Tuning a Helical Minibinder Against Sigma-70

The target was RNA polymerase subunit sigma-70 from Sphingobacteriaceae, possibly a single domain of it: MLIYSTHKDSELYDLLKQGDKNAFVEIFERYYNLLIIYADKKLRNRQEAEDVVQEVYVSLWNRHESINIESSLASYLYRAVRYEILDIFSHQKVEDKYLQSLDTYAKNFSEQADYRVREKEIIEIINKQIDLLPTKMKEVFLLSRKENLSHREIAEVLGTTEENVSRHITRALKILRTKLGLFIFLYMLFRF

The starting design was a 63-residue minibinder: DDLFLIFKIILQYLYGDAAQDAIRRVYQRISRGGLSPEEIFRIFERAFDVLDERERERNRRRR

Predicted complex (target, then binder):
């Protein structure tokens, strides 16, 4: 375990180029909070800062075999973050040639995919994350989403307060959003 | 594409019928094209923020 934490950035970069996921994790841990602070300072929006940094890491992994870092890994990461921030400020980044590429890709995917099977796989993943919620929180969440009960109705059914029900729903959404967001990130990591 | 399908189903499961407008807006933005997977992911993260805010607002009004 000390082997990755003691590596120089150049050694981690070389390992990353070979597809070493542990090197990628170490780079993530080494720079994530610093990049967040930098991005948040520029954007004045913590959520956008987290989105930017997540995109930089997703892009780093997607291009790990082809990236040529001429300066330092740190300099590369900060420049990538700055570029993404500039992208956020530009609403006209979309180009017609990208539209043409995406349309062709989406058309081929749509024609080849079994929509029902793929949808069921996604639902199964979501249900698995819901099953991992603490028992009372899961119960409240399922009554709200599957039985369509109002918070008042749930409170009456479970013998609790509307405030307690609302608290459980808010906490459940925070947990599920974080875990499913991580699933999406990992899905992109291993697919791209 | 796969990513839109994943987000659509997640939004429907987490937020129910309240998600329909957000899903429609996400689809409209994505269908204009030219977006990277990272840009699409950002659009969905912002949809989560909007829906979380609506959920909190709804709770305040009912209290």

The site was mostly helical. The binder's first helix lay along a nonpolar stretch of the target that included Ile122, Ile126, Leu176, Leu180 and Ile184, while its third helix ran past the target's Met188, Arg177, Leu173 and His151. All structures and effects on binding described here were computed, by predicting each complex and judging its interface, and none was measured. Each candidate carried one or two replacements and was compared with the incumbent, the best design up to that point.

The first candidate changed arginine 32 to alanine and ranked level with the starting design. This position, in the binder's second helix, had no persistent contact with the target as either residue, so the long, charged side chain appeared dispensable.

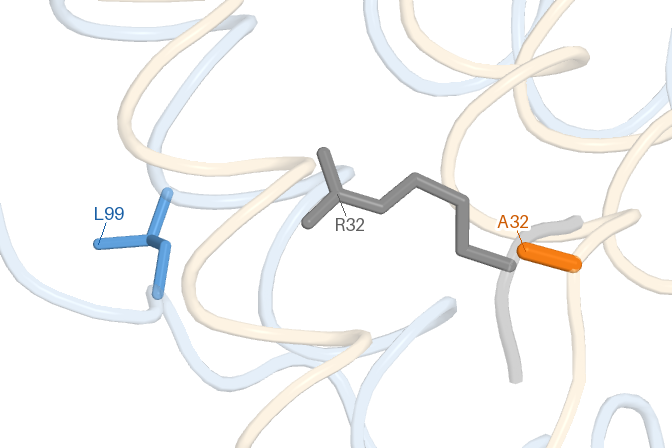
Arginine 32 to alanine near the target's Leu99, with the old side chain in gray, the new one in orange and target residues in blue. Only one of the repeated predictions is pictured each time, with dashes for its possible hydrogen bonds; the discussion ignores those that don't recur across predictions.

Replacing tyrosine 13 with alanine left predicted affinity essentially unchanged. From the first helix, the tyrosine had rested against the target's Ile123, Ile126 and Ile130, whereas alanine reached only Ile126. The ring evidently contributed less than its contacts suggested, or small adjustments elsewhere made up for it.

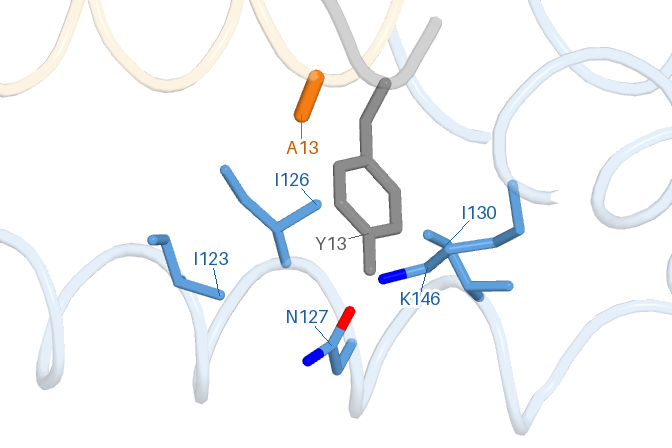
Tyrosine 13 to alanine, with the target's Ile123, Ile126, Ile130 and Lys146.

The calculation was indifferent to changing arginine 42 to tyrosine, in the third helix. The binder settled into a somewhat different position, but neither side chain engaged the target consistently.

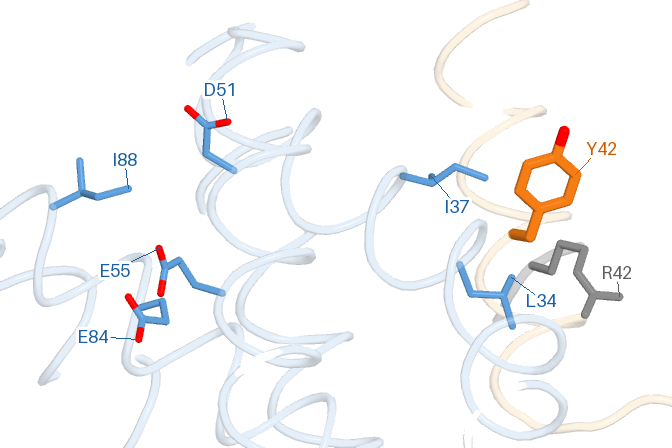
Arginine 42 to tyrosine, with the target's Asp51, Glu55 and Glu84.

A candidate combining aspartate 2 to methionine with tyrosine 13 to glutamate ranked far lower. Asp2 had hydrogen-bonded to the target's Tyr187, and Tyr13 had covered the isoleucine patch. With both replaced, no reliable binding arrangement emerged, and the loss could not be assigned to either alone.

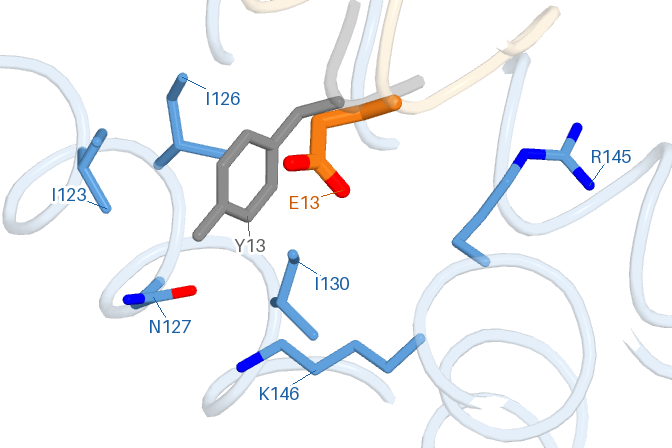
Tyrosine 13 to glutamate, overlaid on the earlier design's pose, with the target's Ile123, Ile126, Ile130 and Lys146.

Changing arginine 32 to serine made no appreciable difference to the ranking. The binder shifted, and its Tyr13 found a hydrogen bond to the target's Lys146, but serine, like alanine before it, formed no lasting contact.

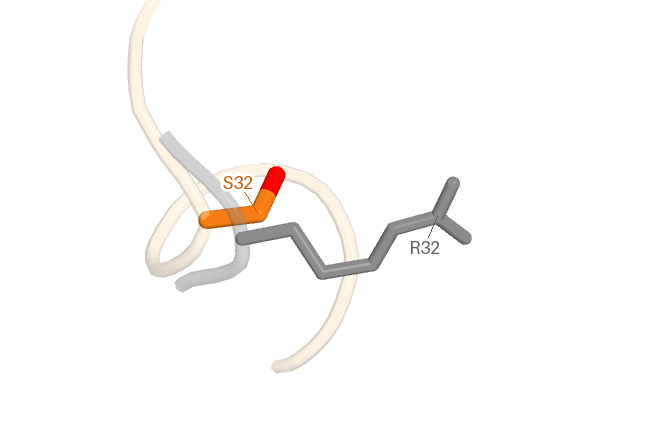
Arginine 32 to serine, with the old binder overlaid on the new pose and no target residue close enough to draw.

Predicted affinity decreased sharply when tyrosine 13 to lysine was paired with glutamate 39 to proline. The complex could no longer be modelled with confidence. Lysine would bring a positive charge near the target's Lys146, while proline, which lacks a backbone amide hydrogen, could disturb the start of the third helix, where Glu39 had made no regular target contact. Either might have been responsible.

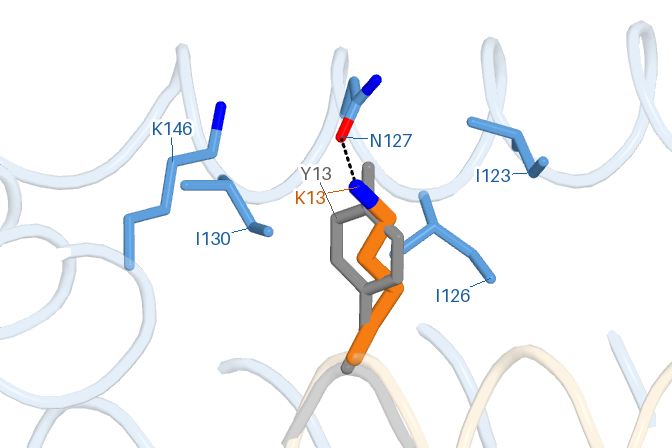
Tyrosine 13 to lysine, with the target's Ile126, Ile130 and Lys146.

With isoleucine 9 changed to valine, the design ranked about the same. The shorter side chain still leaned from the first helix onto the target's Glu119 and Ile122, so a smaller branched hydrocarbon seemed sufficient.

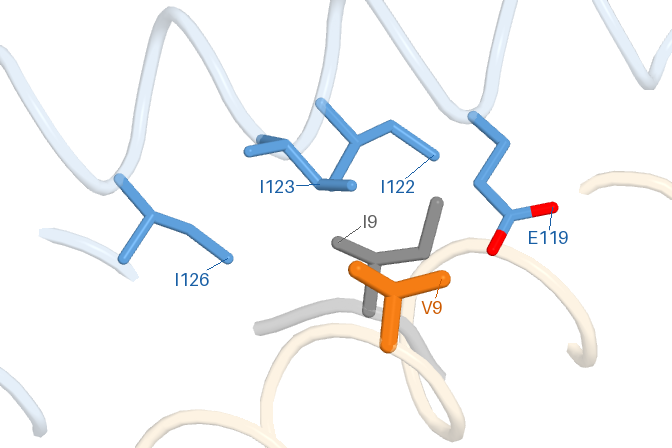
Isoleucine 9 to valine, with the target's Glu119 and Ile122.

Glutamate 39 to phenylalanine was strongly disfavored by the calculation, which found no dependable pose. Since Glu39 had no stable partner on the target, lost contacts did not explain this. Both candidates lacking it had fared badly, hinting that the glutamate helped indirectly, perhaps because a negative charge suits the beginning of a helix.

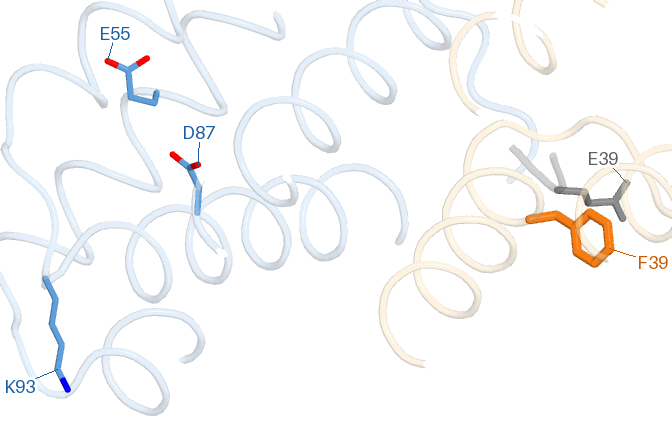
Glutamate 39 to phenylalanine, with the target's Glu55, Asp87 and Lys93.

Changing phenylalanine 48 to tryptophan increased predicted affinity. Phenylalanine, in the third helix, had lain against the target's Arg177 alone. The larger indole ring kept that contact and extended to Leu180 and Ile184, probably covering nonpolar surface that the smaller ring could not reach. The gain came even though the binder's Glu45 lost its salt bridge to Arg177. This candidate became the incumbent, and Trp48 was carried forward.

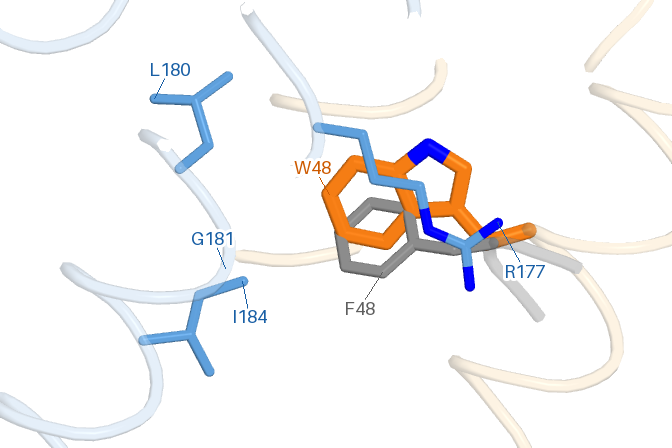
Phenylalanine 48 to tryptophan, with the target's Arg177, Leu180, Gly181 and Ile184.

The next candidate changed aspartate 2 to glutamate and ranked lower. In the incumbent, Asp2 formed a salt bridge with the target's Arg118. Glutamate instead paired with Arg191 and both touched and hydrogen-bonded to Tyr187, while the binder's Ile6 lost contact with the target's Ile184. The longer side chain may have gained its new partners at the expense of the first helix's fit.

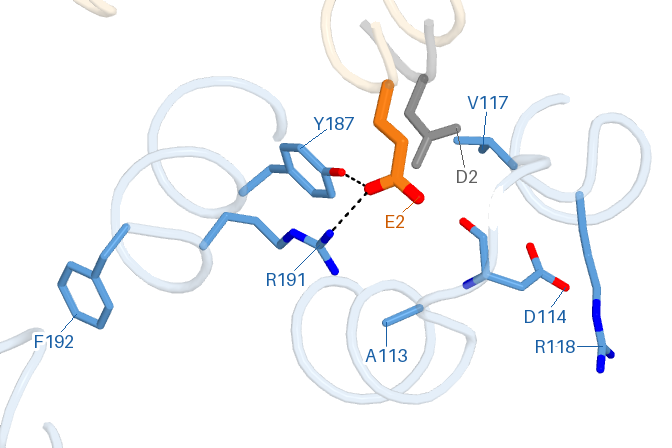
Aspartate 2 to glutamate, with the target's Arg118, Tyr187 and Arg191.

Leucine 14 to alanine brought a large decrease in predicted affinity. The leucine had nestled among the target's Leu173, Leu176 and Leu180. Alanine preserved the backbone hydrogen bond to the target's Arg145 but none of that packing, suggesting that a close side-chain fit in this leucine cluster was a major support of the interface.

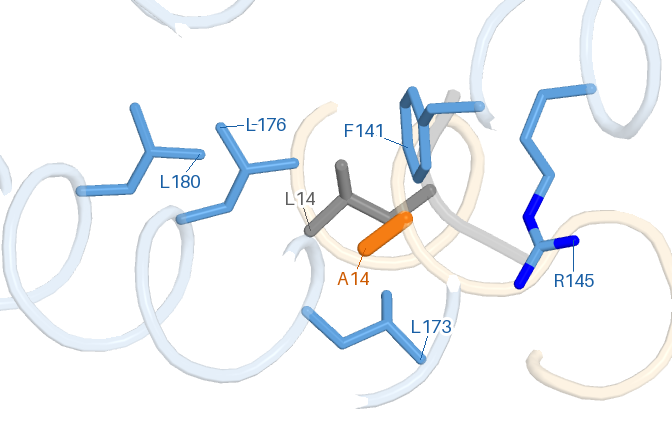
Leucine 14 to alanine, with the target's Arg145, Leu173, Leu176 and Leu180.

Replacing glutamate 55 with tyrosine was favored by the calculation. In the incumbent, this third-helix glutamate had only rested on the target's Leu173. Tyrosine kept that contact and added a hydrogen bond to Arg145. A nonpolar ring with a polar tip plausibly suited a surface where leucine and arginine lay side by side, although contacts along the first helix also rearranged. Tyr55 joined Trp48 in the new incumbent.

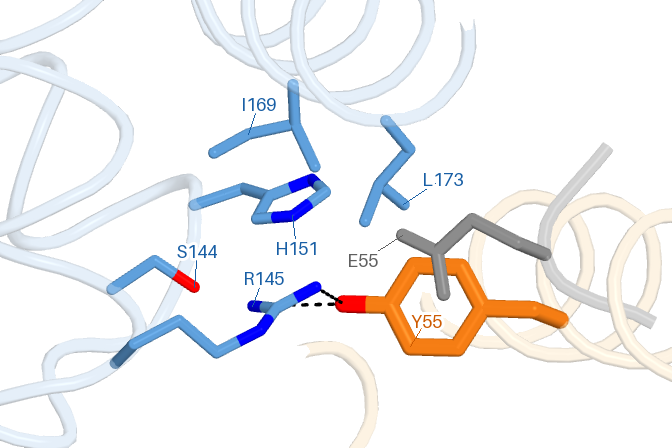
Glutamate 55 to tyrosine, with the target's Arg145, His151 and Leu173.

Together, isoleucine 10 to methionine and leucine 14 to phenylalanine ranked far below the incumbent. Ile10 had fitted against the target's Ile126, Leu180 and Ile184, and Leu14 against Phe141, Leu176 and Leu180. The candidate yielded no trustworthy pose. Both new residues were hydrophobic, so altered shape or crowding was a likely cause, though their separate effects remained unknown.

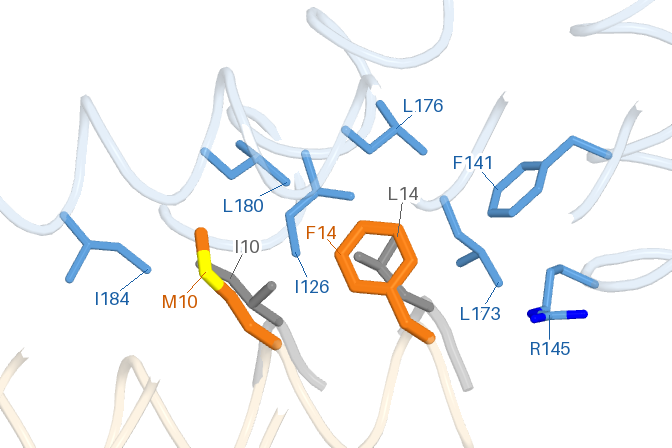
Leucine 14 to phenylalanine and isoleucine 10 to methionine, with the target's Ile126, Phe141, Leu176, Leu180 and Ile184.

Predicted affinity decreased steeply for phenylalanine 7 to isoleucine combined with glutamate 38 to aspartate. Phe7 had only grazed the target's Ile184, and isoleucine met it more fully. Glu38 had brushed the target's Met188, and aspartate brushed Phe185 instead. These modest differences did not account for so large a loss.

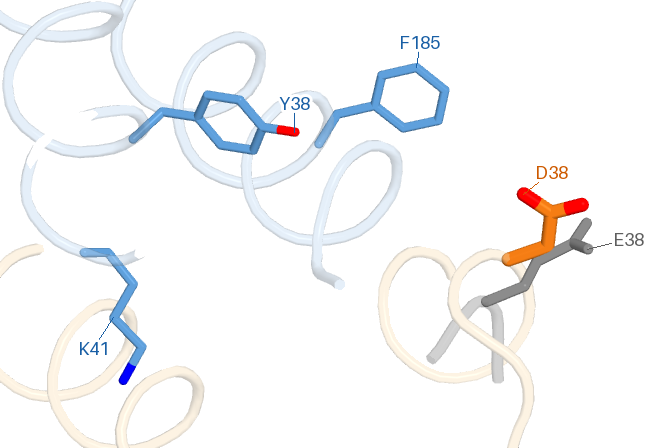
Glutamate 38 to aspartate, with the target's Tyr38, Lys41 and Phe185.

The calculation heavily disfavored tyrosine 15 to leucine together with tyrosine 55 to tryptophan. Both tyrosines had pressed on the target's Leu173, one from the first helix and one from the third, and Tyr55 had also hydrogen-bonded to Arg145. No convincing complex was predicted without them. Reshaping this shared contact or removing a hydroxyl could have mattered, but neither replacement was tested alone.

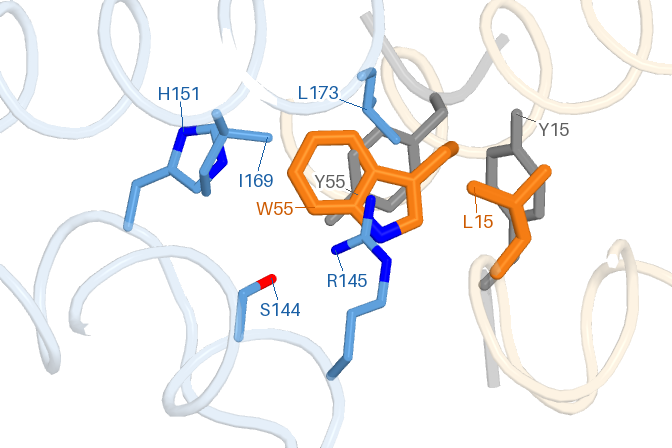
Tyrosine 55 to tryptophan and tyrosine 15 to leucine, with the target's Arg145, Ile169 and Leu173.

Isoleucine 9 to arginine lowered the ranking. Arginine retained the contacts with the target's Glu119 and Ile122 and even formed a salt bridge with Glu119. Since valine had been tolerated here, the position seemed to prefer a compact nonpolar residue, and the ion pair may not have repaid the cost of confining a flexible, charged side chain.

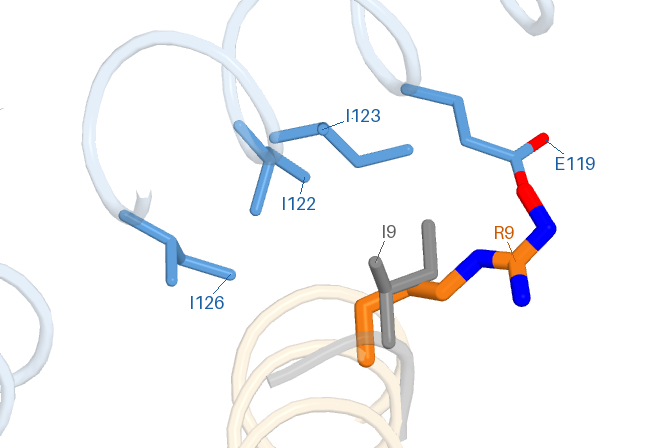
Isoleucine 9 to arginine, with the target's Glu119 and Ile122.

A candidate pairing tyrosine 13 to glutamate with asparagine 59 to glutamate ranked higher. Glu13 gave up the tyrosine's contacts with the target's Ile123, Asn127 and Ile130, but stayed against Ile126 and formed a salt bridge with Lys146. In the third helix, Glu59 settled against the target's His151, which Asn59 had scarcely reached in the incumbent. Either could have supplied the gain, and both were kept. Glu13 had also appeared in the much poorer candidate with Met2, so that loss probably reflected the methionine or the different surrounding sequence.

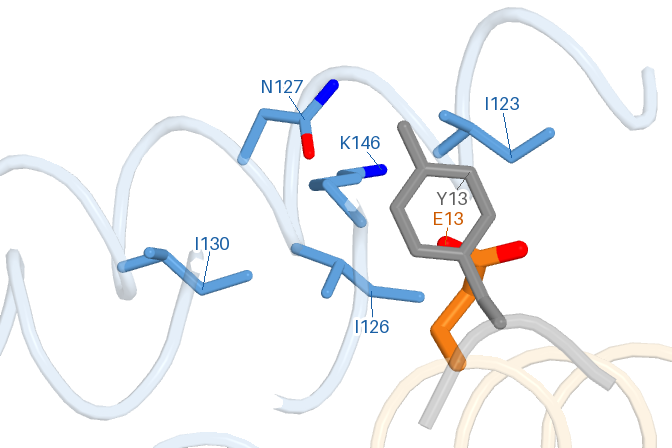
Tyrosine 13 to glutamate, with the target's Ile126, Asn127 and Lys146.

This candidate, carrying Glu13, Trp48, Tyr55 and Glu59, was the best overall and ranked far above the starting design, with a confidently predicted interface: DDLFLIFKIILQELYGDAAQDAIRRVYQRISRGGLSPEEIFRIFERAWDVLDERYRERERRRR

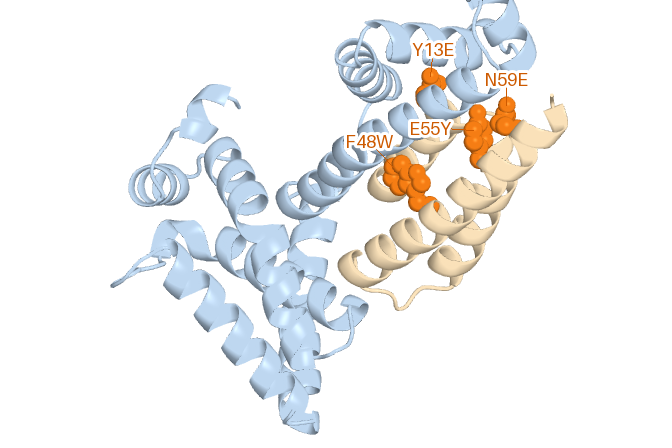
The whole final complex, with the target in pale blue, the binder in pale orange and the side chains that differ from the start as orange spheres.

Overall, the predictions favored a binder that covered the target's nonpolar stretch with well-fitted side chains. Binder Ile6 and Ile10 lay across the surface around Ile122, Ile126 and Ile184, Leu14 filled the space by Leu176 and Leu180, and position 9 suited isoleucine or valine. From the third helix, Phe41 covered the target's Ile184 and Met188. The clearest single gains were aromatic: tryptophan at binder position 48, spanning the target's Arg177 and Ile184, and tyrosine at 55, bridging its Leu173 and Arg145. Around this core, the best model placed the binder's acidic Asp2, Glu13, Asp49 and Glu59 against the target's Arg191, Lys146, Arg177 and His151, respectively.

Binder position 32 tolerated small residues, but the predictions argued against shrinking Leu14, lengthening Asp2, placing arginine at 9 or putting phenylalanine at 39. They also discouraged altering Ile10 and Leu14 together, Tyr15 and Tyr55 together, or Phe7 and Glu38 together. An added salt bridge did not by itself raise predicted affinity, and charges appeared most useful where they left the nonpolar core intact.